# Nanobody edits against Caldalkalibacillus holo-ACP synthase

Target, holo-ACP synthase from Caldalkalibacillus: MIIGTGIDMIEINRIEYAVLNNKRFIERVLTSSEQEVYKQYPSSKRQVEFLAGRFAAKEACAKAFGTGIGKRMGFQDISVLADRNGKPQLTVSAHILRSLNVEDGDSVRCHVSISHSKELAIAQVIIEG

Starting nanobody (VHH), numbered sequentially along the chain: EVQLVESGGGLVEAGGSLRLSCVASGLTDSIFLMAWFRQVPGQEREFVSHINFIRDDPYYADSVKGRFTISRDNAKNAMYLQMNELKPDDTAVYYCAASVDYYSPSTYPEDYDFWGQGTQVTVSS

Here is the predicted structure of the unmutated complex.
Amino acid sequence: MIIGTGIDMIEINRIEYAVLNNKRFIERVLTSSEQEVYKQYPSSKRQVEFLAGRFAAKEACAKAFGTGIGKRMGFQDISVLADRNGKPQLTVSAHILRSLNVEDGDSVRCHVSISHSKELAIAQVIIEG
Amino acid sequence: EVQLVESGGGLVEAGGSLRLSCVASGLTDSIFLMAWFRQVPGQEREFVSHINFIRDDPYYADSVKGRFTISRDNAKNAMYLQMNELKPDDTAVYYCAASVDYYSPSTYPEDYDFWGQGTQVTVSS
């Protein structure tokens, strides 16, 4: 049963501006594992596209849970890493699920899809319970 | 770290306009969000408006939408609240707030790390 959905869209140039003008932006949005992936991209354009997609995915996730990004669920509580086929997989920290009173947190499954154009990143998250 | 100073409050007749200013100093390149809240004595602080520095889009409480406009001037490290069509119910102390953390949505006072001392707005009938 679907218990939540969220969608988010962000202009890629907004993410680029944030990277240039807020020294903590990357480390605030990405987990350490995601930062390692970010660093492996060969160009700043690819890095910014990756970051924009993860930003949108995490925003969409927080919308799907009804919290938004904040004290109840922050960027560091959400991980979006690709599987062997390159498909993004979204997980939320177990302690966050418990603090939100999500009964049977082990049965919660999060689905994410991320797409890009030249100008925009968009992500959708669906939560099954 | 971040200091906020409000100005522009005062006494105005109903239907009138005021423009509030908030000047930020210190580590301003760490700010993700700035907001206006207001408070009537004996009541909790009420969200008025915020601007998200990543999306650069304003957001308004329903009670002020269409009448108030938030904006910022990055060159002056300033945020403004243009208040038009003022009503007696808008009488309050108005506070500028800022956060170095990203929150979305961000309508709660506890989401903000730094606060100004407030500026009084009084709307007479």

All structures and outcomes here are computed predictions of the complex and its interface, not measurements.

## Mutant 1: F32->A

The starting nanobody is the first template, the running best against which a mutant is compared. Its CDR1 residue F32 rests against the target's N22, F25 and R28. Trimming it to alanine gives a predicted loss. A32 makes no stable contact, and the binder's I54 also loses touch with target F55. A methyl group probably cannot cover the surface that the ring occupied.

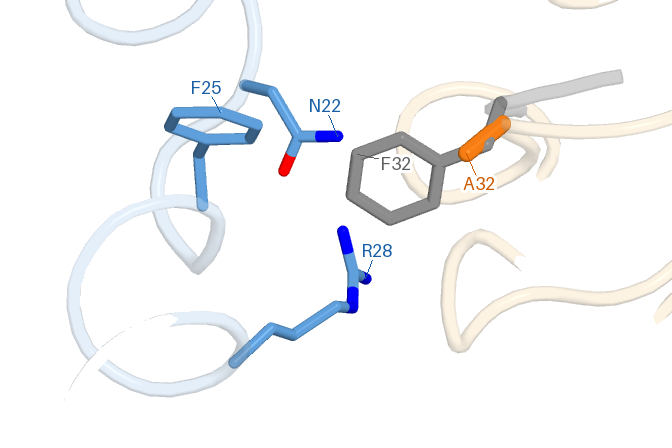
F32->A near target N22, F25 and R28, with the old side chain in gray, the new one in orange and target residues in blue. Only one of the repeated predictions is pictured each time, with dashes for its possible hydrogen bonds; the text follows the consensus of the predictions, so the two can differ.

## Mutant 2: S104->R

S104 in CDR3 hydrogen-bonds to the target's E59 and pairs backbone to backbone with its loop residue I69. Arginine brings a large predicted loss, and the nanobody can no longer be placed reliably. Although its charge could complement E59, the side chain is probably too long for this site.

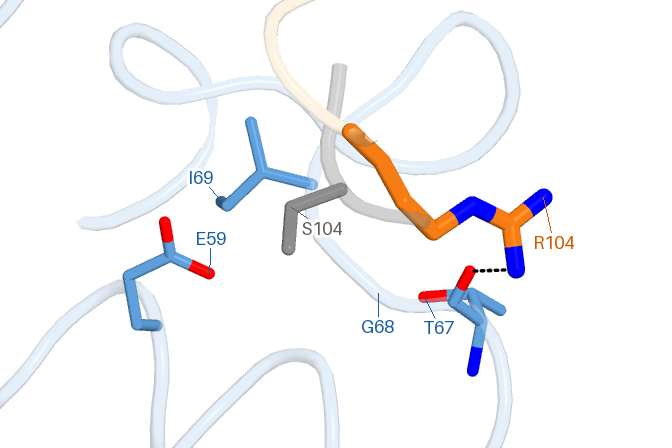
S104->R with target E59, T67, G68 and I69.

## Mutant 3: S104->G

Glycine removes the serine side chain that bonds to target E59. The result is a predicted loss. The backbone bond to target I69 survives, but the E59 bond is gone, and the binder's R72 now lies near the similarly charged target R14. The serine hydroxyl thus appears useful in its own right.

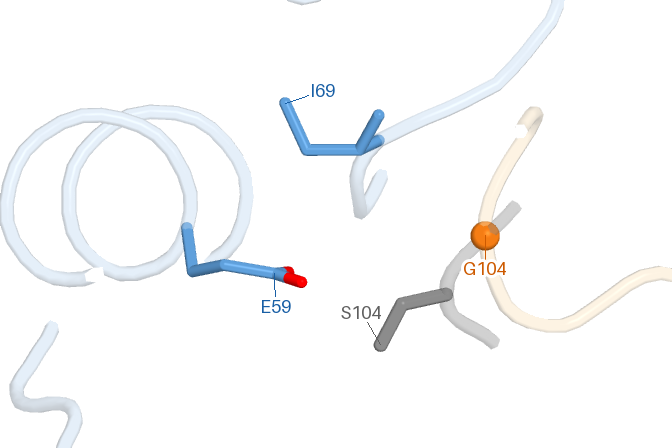
S104->G with target E59 and I69.

## Mutant 4: D57->S

D57 in CDR2 has no consistent contact with the target. Serine yields a predicted gain and enters the template. S57 also stays off the target, although the binder's D29 now lies against target K23. The local contacts do not explain the gain.

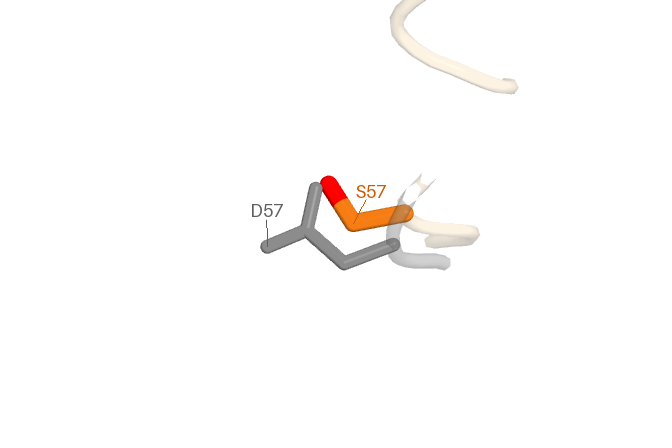
D57->S, with no target residue close enough to be drawn.

## Mutant 5: S30->T

S30 in CDR1 only grazes the target's N22 and R24. With threonine the prediction is essentially unchanged, so the template keeps serine. T30 contacts target N22 and hydrogen-bonds to the backbone of N21, while binder S104 gains packing against target I69. The binder's D29 and D56, however, lose their packing against target K23 and R14, respectively. These changes may cancel out.

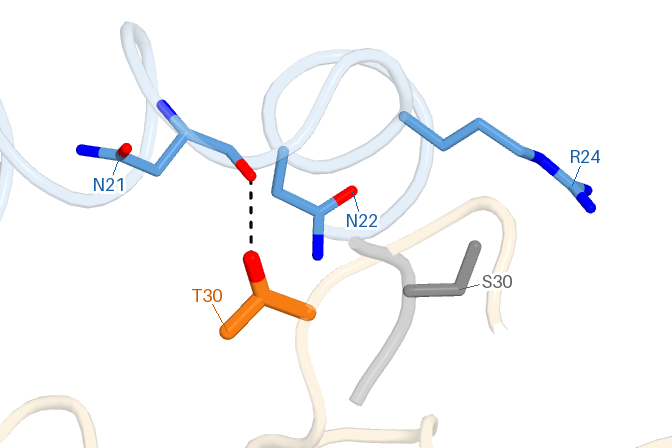
S30->T with target N21, N22 and R24.

## Mutant 6: Y103->N

Y103 in CDR3 lies against G70 and K71 in a target loop. A predicted loss follows its replacement by asparagine. N103 only brushes target I69 and G70. Binder S104 picks up contact with target G68, but binder D29 leaves target K23. A broad ring probably covers the glycine backbone and the lysine's aliphatic stem better than a short amide does.

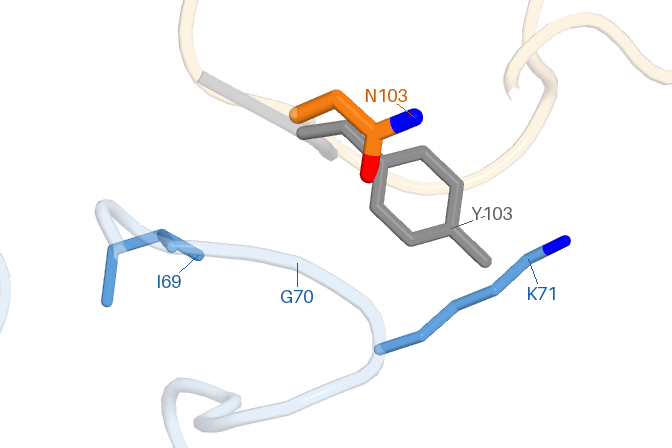
Y103->N with target I69, G70 and K71.

## Mutant 7: I54->V

I54 in CDR2 sits against the target's helical residues F25 and F55. Valine produces a predicted gain and is carried forward. V54 keeps both aromatic partners and adds target A18, and the backbones of binder F53 and V54 now hydrogen-bond to target R14. That arginine also loses its salt bridge to binder D56 and lies close to the positive binder R72. The shorter side chain may let CDR2 settle more snugly while remaining hydrophobic.

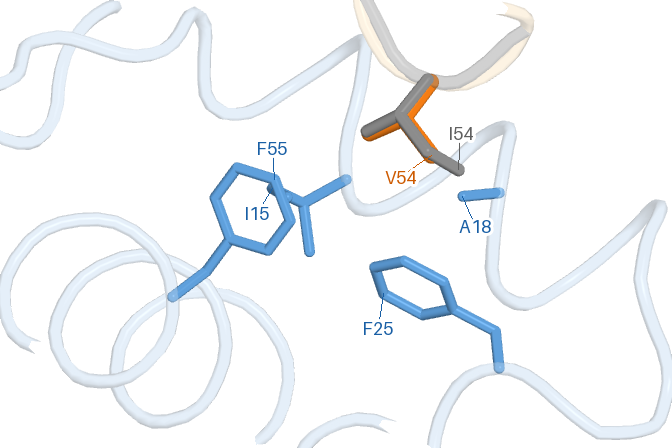
I54->V with target I15, A18, F25 and F55.

## Mutant 8: F32->N + F53->A

F32 contacts the target's N22, F25 and R28, while F53 in CDR2 bonds through its backbone to target R14. The pair causes a large predicted loss, with no dependable binding arrangement. Removing the F32 ring is a plausible cause given mutant 1, but F53 may also support the shape of CDR2, and the effects cannot be separated.

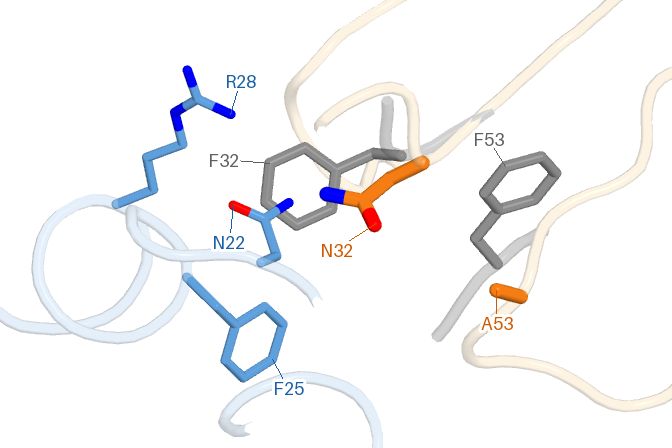
F32->N + F53->A with target N22, F25 and R28.

## Mutant 9: D101->P + Y102->R

In CDR3, D101 forms a salt bridge with target R28. Y102 nestles among the target's F55, E59, I69 and F75 and hydrogen-bonds to E59. Changing both leads to a large predicted loss and leaves the nanobody's position uncertain. Proline removes the acidic partner of R28 and restricts the backbone, while arginine brings charge to a mostly hydrophobic site. Either could be responsible.

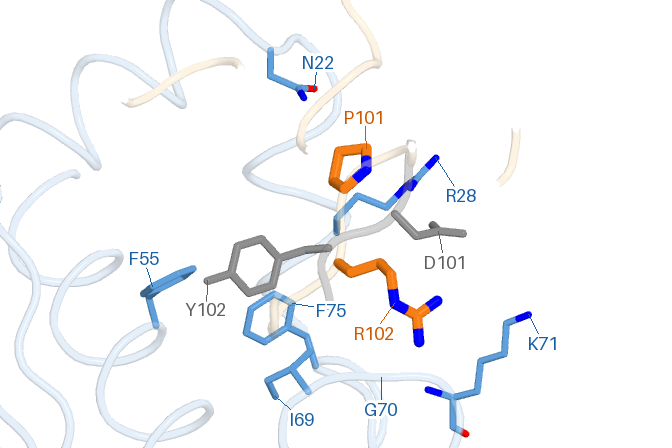
D101->P + Y102->R laid onto the template's pose, with target N22, R28, F55, I69, G70, K71 and F75.

## Mutant 10: D29->V + V54->D

D29 in CDR1 lightly touches the target's N21, N22 and K23. V54 contacts target A18, F25 and F55, and its backbone bonds to R14. Here the outcome is a large predicted loss, and no credible complex emerges. Burying a carboxylate against two phenylalanines is likely to be costly, though a contribution from D29->V cannot be excluded.

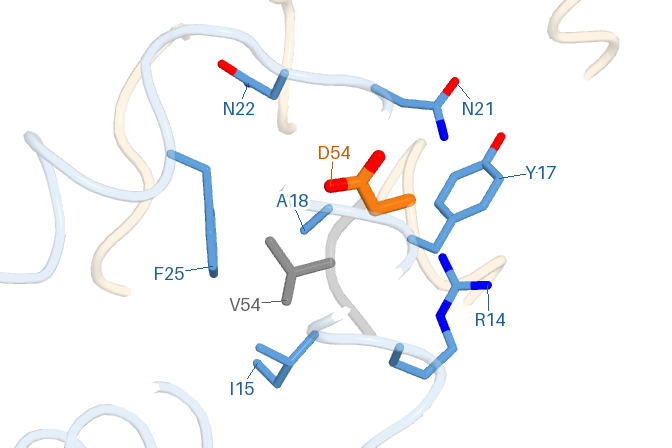
V54->D, with the mutant laid onto the template's pose, near target R14, I15, Y17, A18, N21, N22 and F25.

## Mutant 11: F32->D + Y102->L

F32 covers the target's N22, F25 and R28, and Y102 occupies the site formed by its F55, E59, I69 and F75. Replacing both rings gives a large predicted loss, without a well-defined docking position. Aspartate is a poor packing partner for target F25, and leucine cannot hydrogen-bond to target E59. Both changes may contribute.

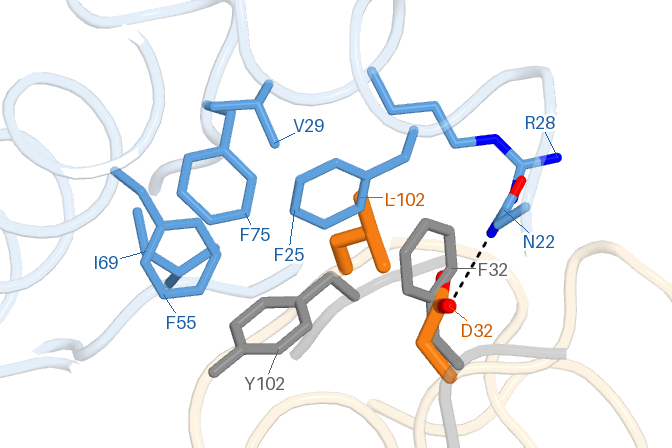
F32->D + Y102->L with target N22, F25, R28, V29, F55, I69 and F75.

## Mutant 12: S30->T + E110->S

S30 now skims the target's N22, K23 and R24, and E110 in CDR3 bonds through its backbone to target K71. Together the edits give a predicted gain, and both join the template. T30 packs against target K23 and R24, perhaps helped by its extra methyl group. S110 retains the K71 bond, which needs no acidic side chain. Because S30->T alone was neutral on an earlier template and E110->S is not tested alone, neither can be given the credit.

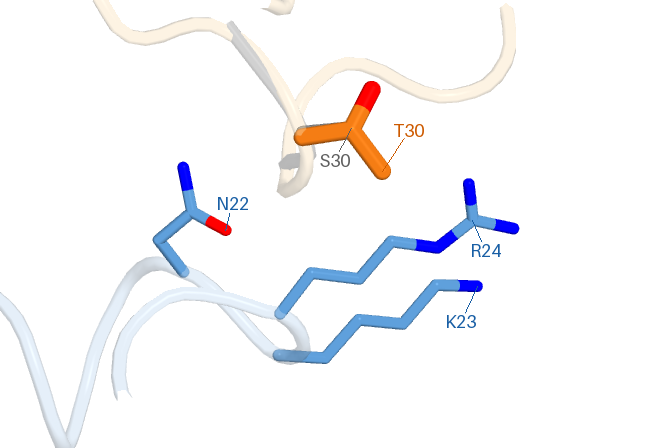
S30->T with target N22, K23 and R24.

## Mutant 13: P58->T + Y108->E

Neither P58 in CDR2 nor Y108 in CDR3 makes lasting contact with the target. The combination registers a predicted gain and becomes the template. T58 and E108 likewise stay clear of the target, so contacts offer no explanation. An indirect effect on loop shape or overall charge is possible.

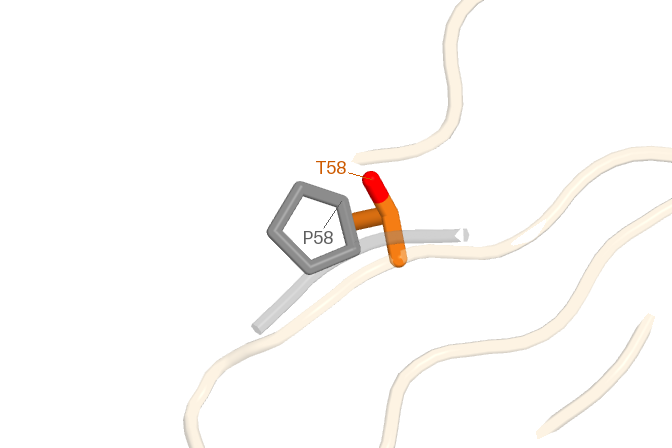
P58->T, with no target residue near enough to be drawn.

## Mutant 14: V100->I

V100 in CDR3 makes only glancing contact with the target's R24 and R28. Isoleucine leaves the prediction about level and is not adopted. I100 merely brushes target R28, suggesting that the extra carbon finds no pocket to fill.

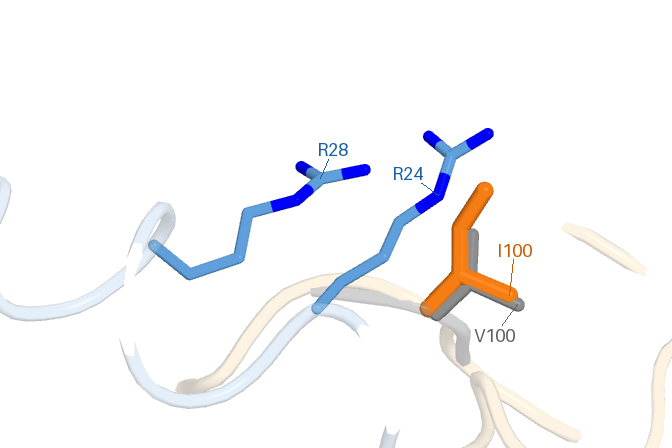
V100->I with target R24 and R28.

## Mutant 15: I31->V + V54->I

I31 in CDR1 bonds through its backbone to target N22, and V54 fits against the target's A18, F25 and F55. A large predicted loss results. I54 keeps target F25 and F55 but loses A18, and V31 has no stable contact.

CDR1 also rearranges. Its D29 gives up its salt bridge, packing and backbone pairing with target K23, instead touching N22 and making a different hydrogen bond to the K23 backbone. Binder T30 pairs with the backbone of target N21. Mutant 7 suggests that restoring isoleucine explains part of the loss, while I31->V may account for the CDR1 shift.

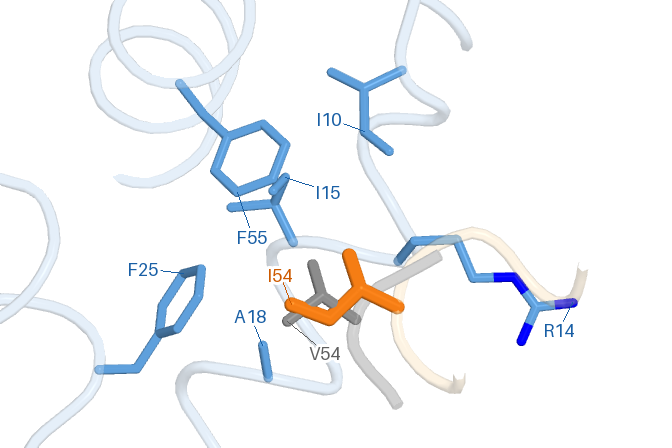
V54->I with target I10, R14, I15, A18, F25 and F55.

## Mutant 16: D29->Q + S104->L

In this template, D29 engages target K23 through a salt bridge, packing and a backbone hydrogen bond. S104 still bonds to target E59 and I69. The edits bring a large predicted loss, and the nanobody's placement becomes unreliable. Glutamine cannot form the salt bridge, and leucine lacks a hydroxyl and may crowd its site, as arginine appeared to in mutant 2. Their separate effects are unresolved.

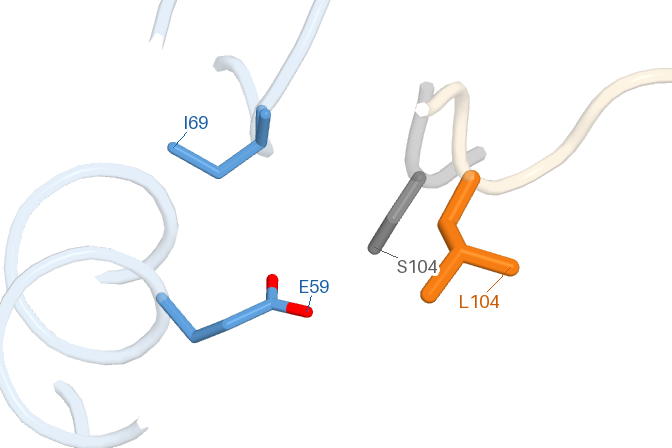
D29->Q + S104->L with target E59 and I69.

## Best design

Mutant 13 is the best overall, carrying S30->T + I54->V + D57->S + P58->T + Y108->E + E110->S. It shows a large predicted gain over the starting nanobody, and its interface is modelled with confidence.

Sequence: EVQLVESGGGLVEAGGSLRLSCVASGLTDTIFLMAWFRQVPGQEREFVSHINFVRDSTYYADSVKGRFTISRDNAKNAMYLQMNELKPDDTAVYYCAASVDYYSPSTEPSDYDFWGQGTQVTVSS

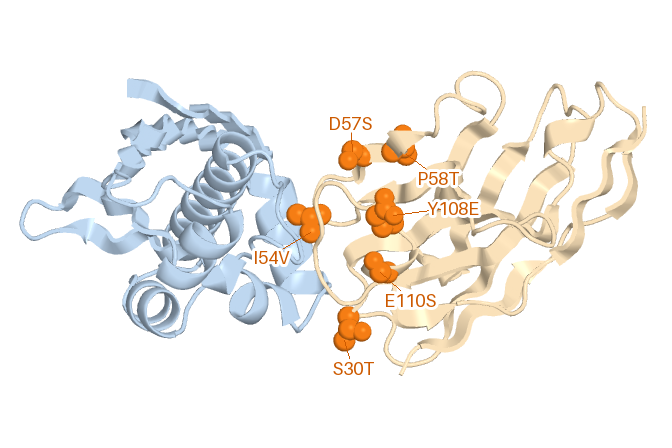
The whole final complex, with the target in pale blue, the binder in pale orange and side chains that differ from the start as orange spheres.

## What the target wants from a binder

The predictions favor hydrophobic side chains of the right size against the target's helices. On the binder, these are an aromatic ring at position 32 beside target F25, and valine rather than isoleucine at 54 against target A18, F25 and F55. Binder Y102 fills the site lined by target F55, I69 and F75 while bonding to E59, although it is changed only alongside other edits. Along the target's I69 to K71 loop, the predictions favor a broad ring at binder position 103 and a small hydrogen-bonding side chain, serine, at 104.

Complementary charges complete the modelled interface. Binder R55 pairs with target D8 and E59, while binder D29, D56 and D101 pair with target K23, R14 and R28, respectively. None of these is tested by a single edit. Binder T30 and I31 hold CDR1 against the target's N22 to R24 stretch, the S110 backbone bonds to target K71, and framework N74 bonds to target Y17.

The predictions disfavor removing the binder's rings at 32 and 103, and either enlarging or deleting the serine side chain at 104. Paired edits also argue, less directly, against charge at 32, 54 or 102. Binder positions outside direct contact, such as 57 and the 58 and 108 pair, offer room for predicted gains while these anchors stay in place.